# Fitting a helical minibinder to a MioC family flavoprotein

How do you cover exposed hydrophobic side chains when carboxylates and open loop backbone lie right beside them? Burying the greasy groups is favorable, but polar groups that lose their water need new partners. That is the problem a 68-residue minibinder faces at this site on a MioC family flavoprotein from Gammaproteobacteria.

Target sequence: MADITLISGSTLGGAEYVAEHLAEKLEEAGFSTETLHGPLLEDLTPNGLWLLISSTHGAGDIPDNLQPFYDDLQEKQPDLSGVRFGAIGIGSREYDTFCGAIDKLDALLLSCGAKQIGETLKINILEHDIPEDPAEEWTGSWINLIK

Starting binder: QRRRRRRYTPAEEALRERIEETLESYRRRIKRLRRAGASEEEIRAVLRELWAKIPHSDGQFEAALAAQ

The two are predicted to dock like this:
Amino acid sequence: MADITLISGSTLGGAEYVAEHLAEKLEEAGFSTETLHGPLLEDLTPNGLWLLISSTHGAGDIPDNLQPFYDDLQEKQPDLSGVRFGAIGIGSREYDTFCGAIDKLDALLLSCGAKQIGETLKINILEHDIPEDPAEEWTGSWINLIK
Amino acid sequence: QRRRRRRYTPAEEALRERIEETLESYRRRIKRLRRAGASEEEIRAVLRELWAKIPHSDGQFEAALAAQ
Repeated sequence: MADITLISGSTLGGAEYVAEHLAEKLEEAGFSTETLHGPLLEDLTPNGLWLLISSTHGAGDIPDNLQPFYDDLQEKQPDLSGVRFGAIGIGSREYDTFCGAIDKLDALLLSCGAKQIGETLKINILEHDIPEDPAEEWTGSWINLIK
Repeated sequence: QRRRRRRYTPAEEALRERIEETLESYRRRIKRLRRAGASEEEIRAVLRELWAKIPHSDGQFEAALAAQ
């Protein structure tokens, strides 16, 4: 059973790539990982440690490949009190709703009883050559919070 | 990989497919480099190349679509 489940979503690509990079870094740090790109709620065990990485679509919308997951959470309101999670949003400040998707995901997970560990990282792609750099730095700090 | 919810024009769908092919190609390349013990600098250079090739906002996607 993996120590950390990484959950990624994007409409235009990219978040999956950050997730794969972070999974590699987490394994180098001694954690076992499982990475799920655009999973359904039923693909997840409702306990343990999750790390969400999501881009934002359009005007703050949930990515296409995470919309079913989000809809299931809203409809079913599962008991996620056994879940701890971290959150990374990828977006651009050229839009009014910077990283709106991860904010919606955070709020919904919390409403289902999950506990957030650390603060949500919001990456502005306009400020970075690659989003993997700030994500990796954040993850290094986040590891100390989940011990 | 799940089907997308909203409808896309054929041109939009073609661009999305090319982006996905690029992502998959780079994913495999990065994995090979890591297994071979590539330096962090080598991995970052490849990542910069990837991110320069794909749109990462709706505005960039629309610009790439118009350029086709």

Nothing here is measured: the structures are predictions, and every outcome is inferred from them. Each mutant is made from, and compared with, the parent, meaning the best design so far. Substitutions are always in the binder, and target residues are labelled as such.

## Tyr8His

Tyr8 lies in a loop and has no assignable contacts, since the starting binder cannot be placed reliably on the target. The mutant scores level with the parent and is not kept. With histidine, the placement is still uncertain.

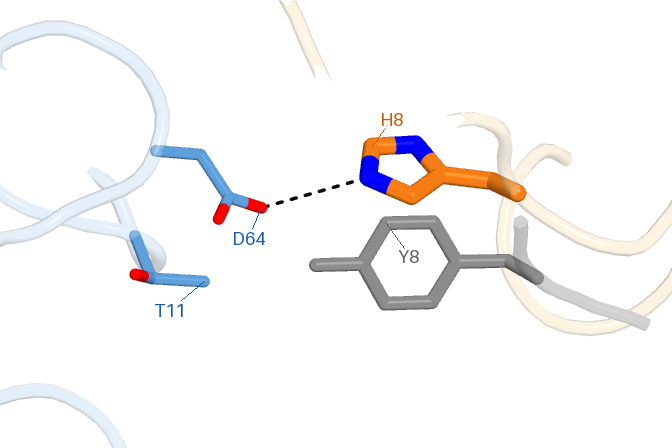
Tyr8His with target Thr11 and Asp64, showing the old side chain in gray, the new one in orange and target residues in blue. Throughout, dashed lines are the polar contacts of just the one model drawn; the text goes by what most predictions agree on, which may be fewer bonds.

## Pro55Arg

Pro55 sits in helix 2 of the same unplaced binder. This mutant scores above the parent and replaces it. The binder now has a defined position, with Arg55 hydrogen bonding to the backbone of target Asp129. Removing proline may repair the helix, while arginine supplies a long hydrogen bond donor.

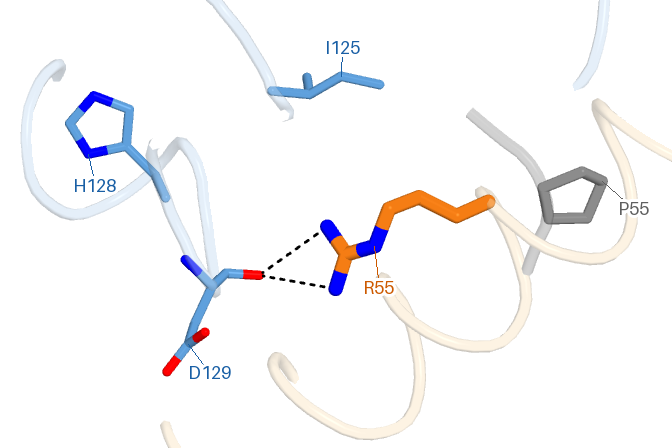
Pro55Arg with target Ile125, His128 and Asp129.

## Ile19Gly + Ile30Phe

In helix 1, Ile19 rests against target Leu12, while Ile30 has no consistent partner. The pair scores about even with the parent, which stays. Gly19 only grazes target Leu12, but Phe30, Leu23 and Tyr26 all gain contact with target Tyr17. Losses and gains may cancel.

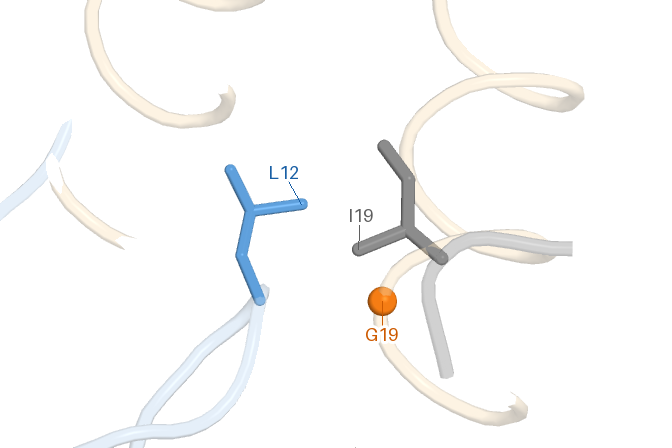
Ile19Gly with target Leu12.

## Trp51Arg

Trp51, in helix 2, lies against target Gly14, Ile130, Pro131 and Glu132, and hydrogen bonds to that glutamate. The mutant scores below the parent. Arg51 forms a salt bridge with target Glu132 and bonds to the backbone of target Gly14, but Arg55 loses its backbone bond. The new polar contacts apparently cannot replace a broad, rigid ring.

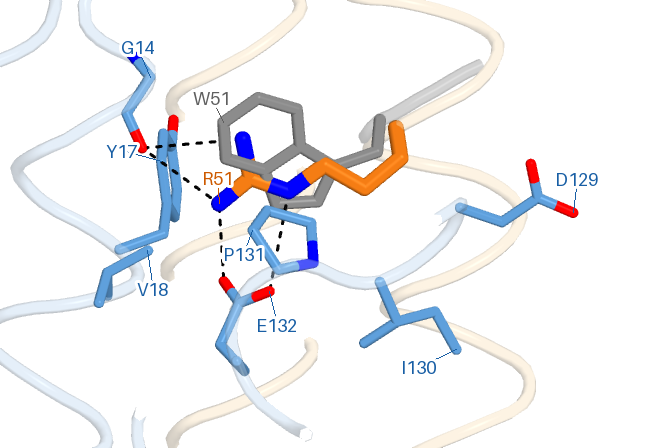
Trp51Arg with target Gly14, Tyr17, Val18 and Asp129 through Glu132.

## Arg44Pro

Arg44, in helix 2, leans on target Ile130 and pairs with target Asp133. Proline here scores below the parent. It hardly reaches target Ile130 and cannot make the salt bridge, and it probably strains the helix too.

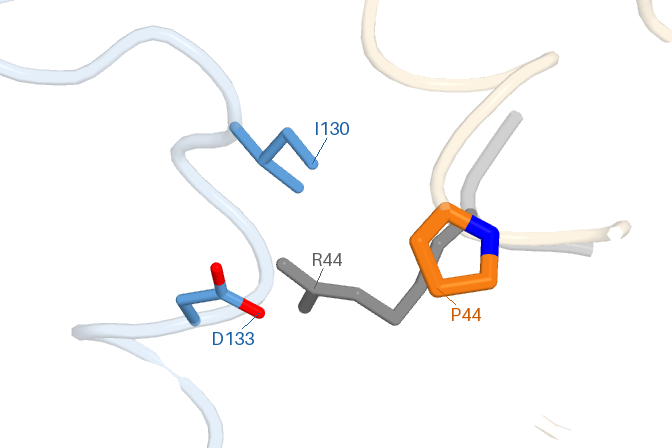
Arg44Pro with target Ile130 and Asp133.

## Leu47Arg

Leu47, in helix 2, contacts target Ile130 and Glu132. Scoring above the parent, the mutant is carried forward. Arg47 keeps both contacts and hydrogen bonds to target His21, which Arg34 releases. Its aliphatic stem likely does leucine's job while its charged tip suits the acidic surroundings. Binder Glu40 also loses both a salt bridge to target Lys25 and an unfavorable approach to target Glu28.

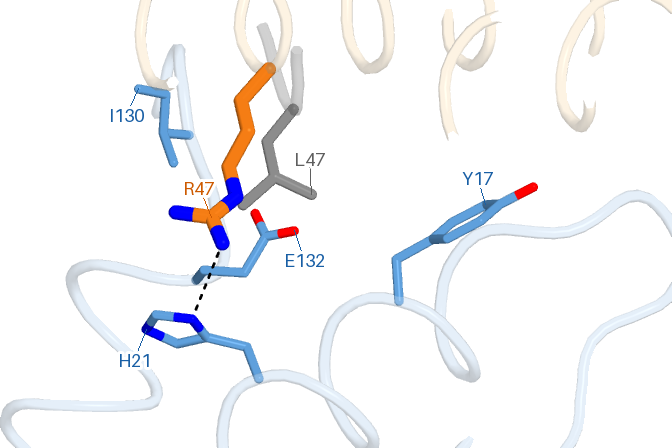
Leu47Arg with target Tyr17, His21, Ile130 and Glu132.

## Ile19Tyr + Arg48Trp

Ile19 covers target Leu12, while Arg48 in helix 2 lies along target Asp129 and Ile130, forming a salt bridge with the aspartate. The combination scores below the parent. Tyr19 scarcely meets target Leu12, and Trp48 hydrogen bonds to target Asp129 but gives up the charge pair and the isoleucine contact. Either substitution could be responsible.

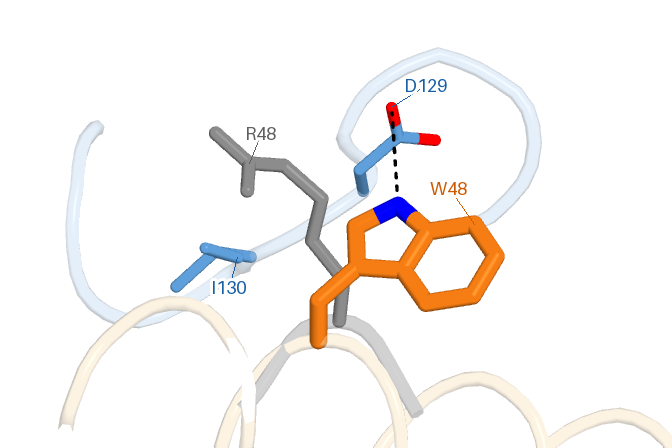
Arg48Trp with target Asp129 and Ile130.

## Arg16Val + Arg34Phe + Arg44Met

In helix 1, Arg16 brushes target Thr11 and Leu12, and Arg34 pairs with target Glu24. Arg44 holds target Ile130 and Asp133. This mutant scores far below the parent and can no longer be placed reliably. Removing three positive charges beside an acidic surface is a plausible cause, though their shares are unknown.

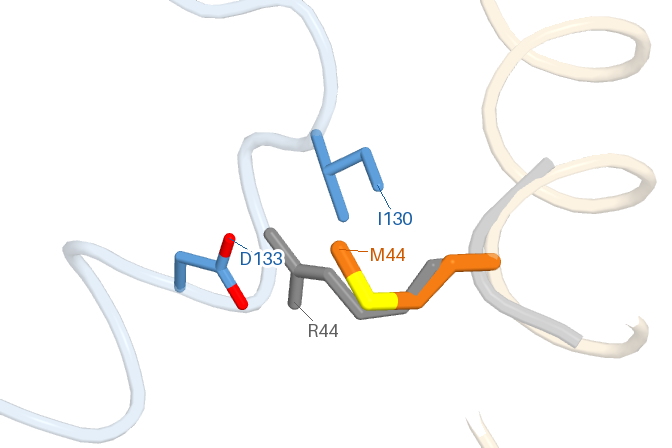
Arg44Met with target Ile130 and Asp133.

## Thr9Ser + Leu23Ile + Asp58Ala

Loop residue Thr9 has no regular partner, Leu23 in helix 1 contacts target Tyr17, and Asp58 in helix 2 skims target Leu12 and Ile125. The mutant scores far above the parent and takes its place.

Ile23 reaches target Gly13 as well as Tyr17, while Ser9 and Ala58 make little or no contact. Elsewhere, Arg16 and Phe61 engage target Thr11, and Trp51 trades packing against target Glu132 for Tyr17. A closer fit or the removal of a negative charge could each help, but neither is tested alone.

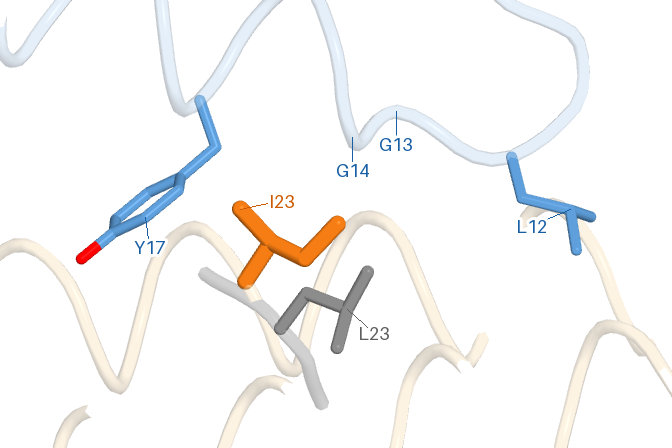
Leu23Ile with target Leu12, Gly13, Gly14 and Tyr17, the old binder superimposed on the new pose.

## Phe61Leu

Phe61, in helix 2, spans target Thr11 and Leu12. With leucine, the design scores below the parent. Only the contact with target Leu12 survives, suggesting that it takes the larger ring to cover both loop residues.

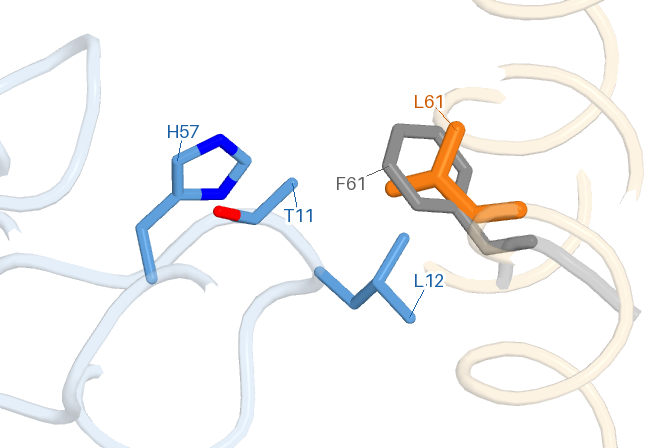
Phe61Leu with target Thr11, Leu12 and His57.

## Arg5His + Leu50Ser + Arg55Asn

Loop residue Arg5 makes no lasting contact, Leu50 in helix 2 sits against target Tyr17, and Arg55 now bonds to the backbone of target Ile125 and His128. Together the substitutions score far below the parent.

His5 finds target Pro68 and Asp71, and Ser50 hydrogen bonds to target Tyr17, but Asn55 merely rests on target Ile125. The lost backbone bonds and a less hydrophobic position 50 may outweigh the additions.

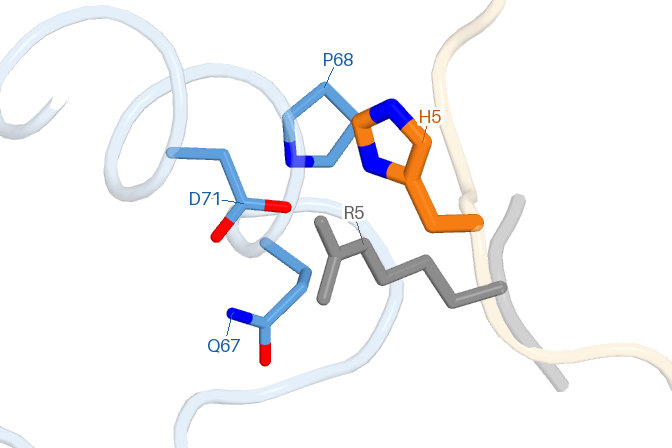
Arg5His with target Gln67, Pro68 and Asp71.

## Ile19Tyr

Ile19, still against target Leu12, now changes alone. The mutant scores far below the parent. Tyr19 contacts the same leucine, so the contacts do not explain the drop. Since glycine is tolerated in an earlier pair, excess bulk is one possibility.

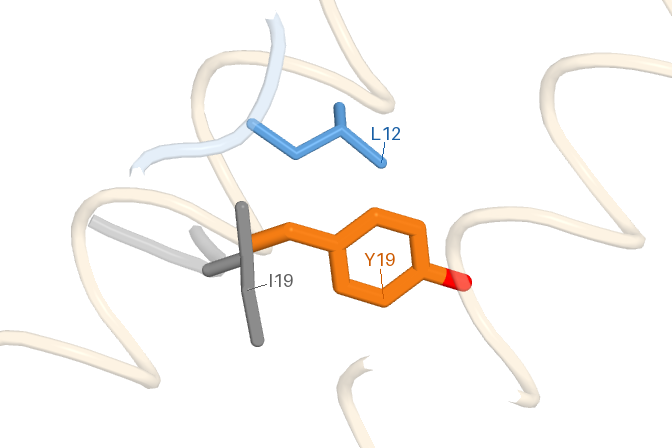
Ile19Tyr with target Leu12.

## Leu50Gly + Ile54Val + Ser57Phe

Along helix 2, Leu50 meets target Tyr17, while Ile54 and Ser57 lightly touch target Leu12. The result scores far below the parent. None of the new residues keeps a stable target contact. Glycine may cost both packing and helix stability, although its effect is not isolated.

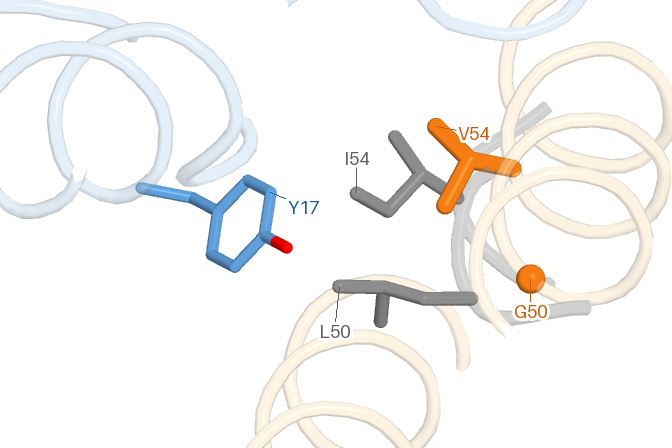
Leu50Gly + Ile54Val with target Tyr17.

## Arg6Tyr

Loop residue Arg6 lies against target His57 and hydrogen bonds to it. The mutant scores roughly level, so the parent stays. Tyr6 loses that interaction and only brushes target Asp64, which suggests the bond contributes little.

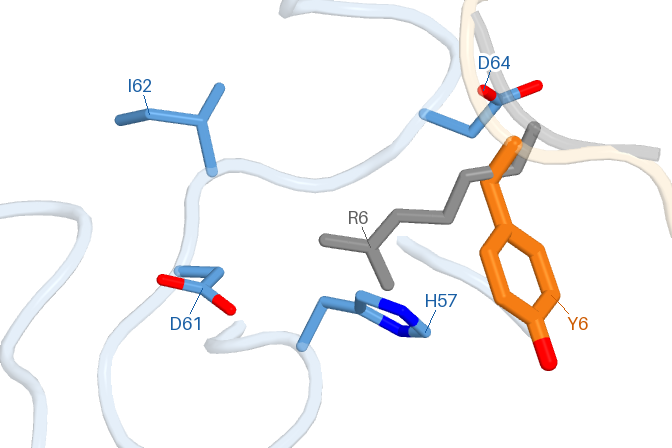
Arg6Tyr with target His57, Asp61, Ile62 and Asp64.

## Arg55Pro

This substitution restores the starting residue where Arg55 bonds to the backbone of target Ile125 and His128. It scores far below the parent. Pro55 just grazes target Leu12, the binder shifts, and Ile19 and Phe61 lose their packing on target Leu12 and Thr11, respectively. Arginine probably helps set the whole pose, through its bonds, a more regular helix or both.

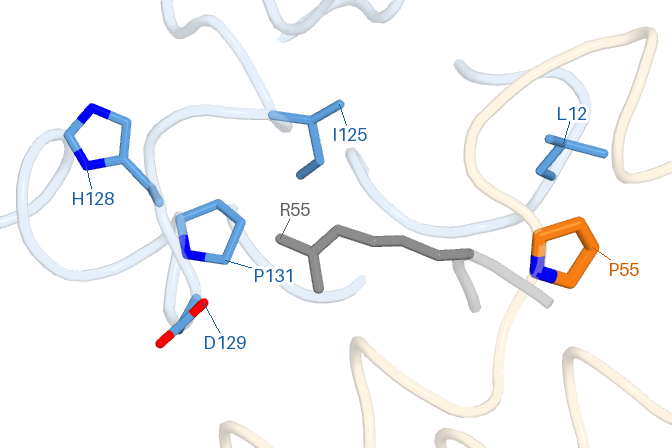
Arg55Pro with target Leu12, Ile125, His128, Asp129 and Pro131.

## Arg55Glu + Phe61Met

Arg55 makes those same backbone bonds, and Phe61 covers target Thr11 and Leu12. This pair scores below the parent. Glu55 touches target Ile125, but a carboxylate cannot donate to backbone carbonyls. Met61, like leucine before it, retains only target Leu12. Both losses may matter.

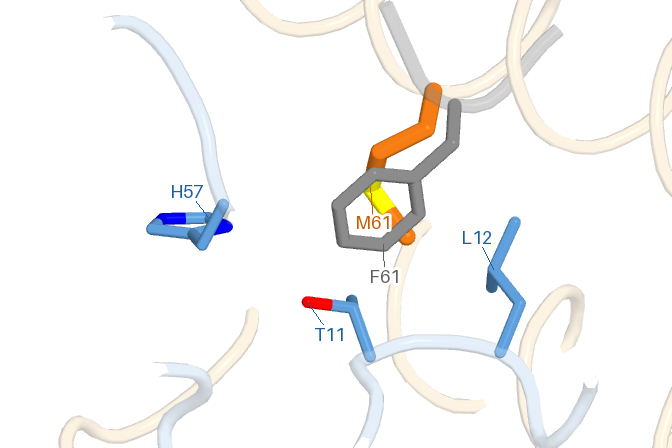
Phe61Met with target Thr11, Leu12 and His57.

## Ser57Thr + Leu65Lys

In helix 2, Ser57 and Leu65 make glancing contact with target Leu12 and His57, respectively. The mutant scores above the parent, and both substitutions are kept. Thr57 settles against target Leu12, while Lys65 remains marginal. The extra methyl group may improve packing, though the added positive charge could also contribute.

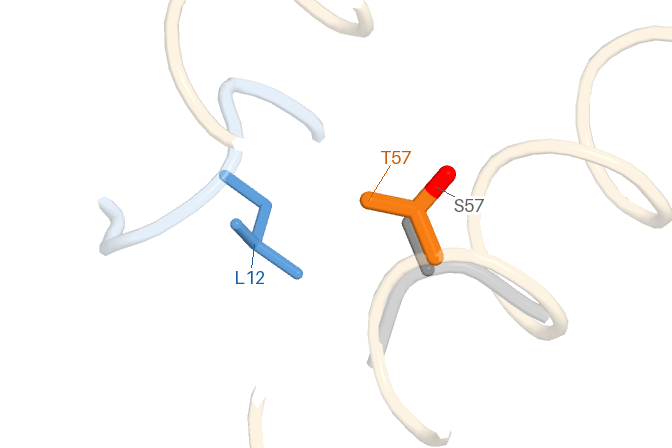
Ser57Thr with target Leu12.

## Tyr8Gln + Arg48Met + Leu50Phe

Tyr8 now hydrogen bonds to target Asp64, Arg48 pairs with target Asp129 alongside Ile130, and Leu50 contacts target Tyr17. The mutant scores far below the parent. Met48 and Phe50 keep their packing partners, but the hydrogen bond and salt bridge disappear. The binder also moves, bringing its Glu12 near target Asp64. Lost polar contacts, charge repulsion or the bulkier ring could each be at fault.

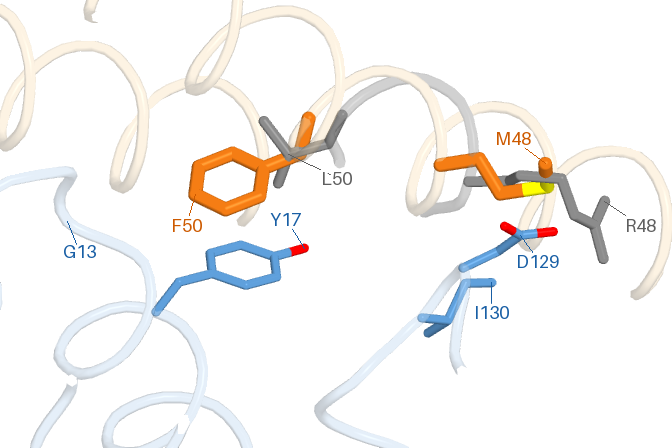
Arg48Met + Leu50Phe with target Gly13, Tyr17, Asp129 and Ile130.

## The final design and what the target wants

The best design carries Thr9Ser + Leu23Ile + Leu47Arg + Pro55Arg + Ser57Thr + Asp58Ala + Leu65Lys. It scores far above the start, and its interface is confidently predicted.

Final binder: QRRRRRRYSPAEEALRERIEETIESYRRRIKRLRRAGASEEEIRAVRRELWAKIRHTAGQFEAAKAAQ

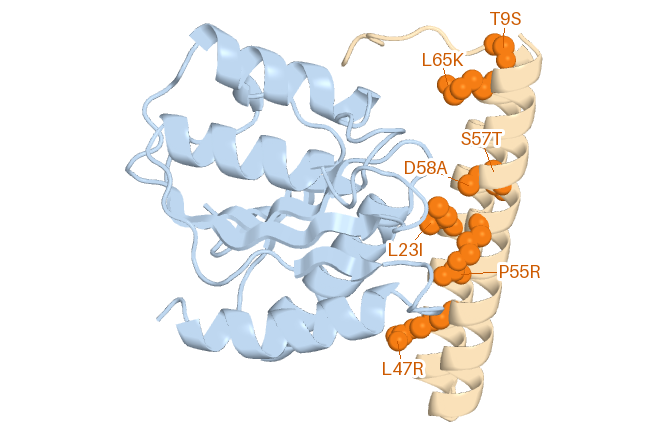
The final complex, with the target pale blue, the binder pale orange and side chains that differ from the start as orange spheres.

The predictions favor a hydrophobic center bordered by arginines. Trp51 provides a broad ring over target Gly14, Tyr17, Val18 and Pro131, plus a hydrogen bond to target Glu132. Aliphatic Ile23 and Leu50 meet target Tyr17, while Ile19, Thr57 and Phe61 gather around target Leu12, with the phenyl ring also reaching target Thr11.

At the border, they favor long, positively charged donors. Arg55 bonds to the backbone of target Ile125 and His128, and Arg34, Arg44, Arg47 and Arg48 pair with target Glu24, Asp133, Glu132 and Asp129, respectively.

Single substitutions argue against proline at binder position 44 or 55, tyrosine at 19, arginine at 51 and leucine at 61. Combined ones caution, less specifically, against stripping the border arginines or replacing Leu50. New hydrogen bonds alone do not ensure better predicted binding, and the favored designs add theirs while keeping the central packing.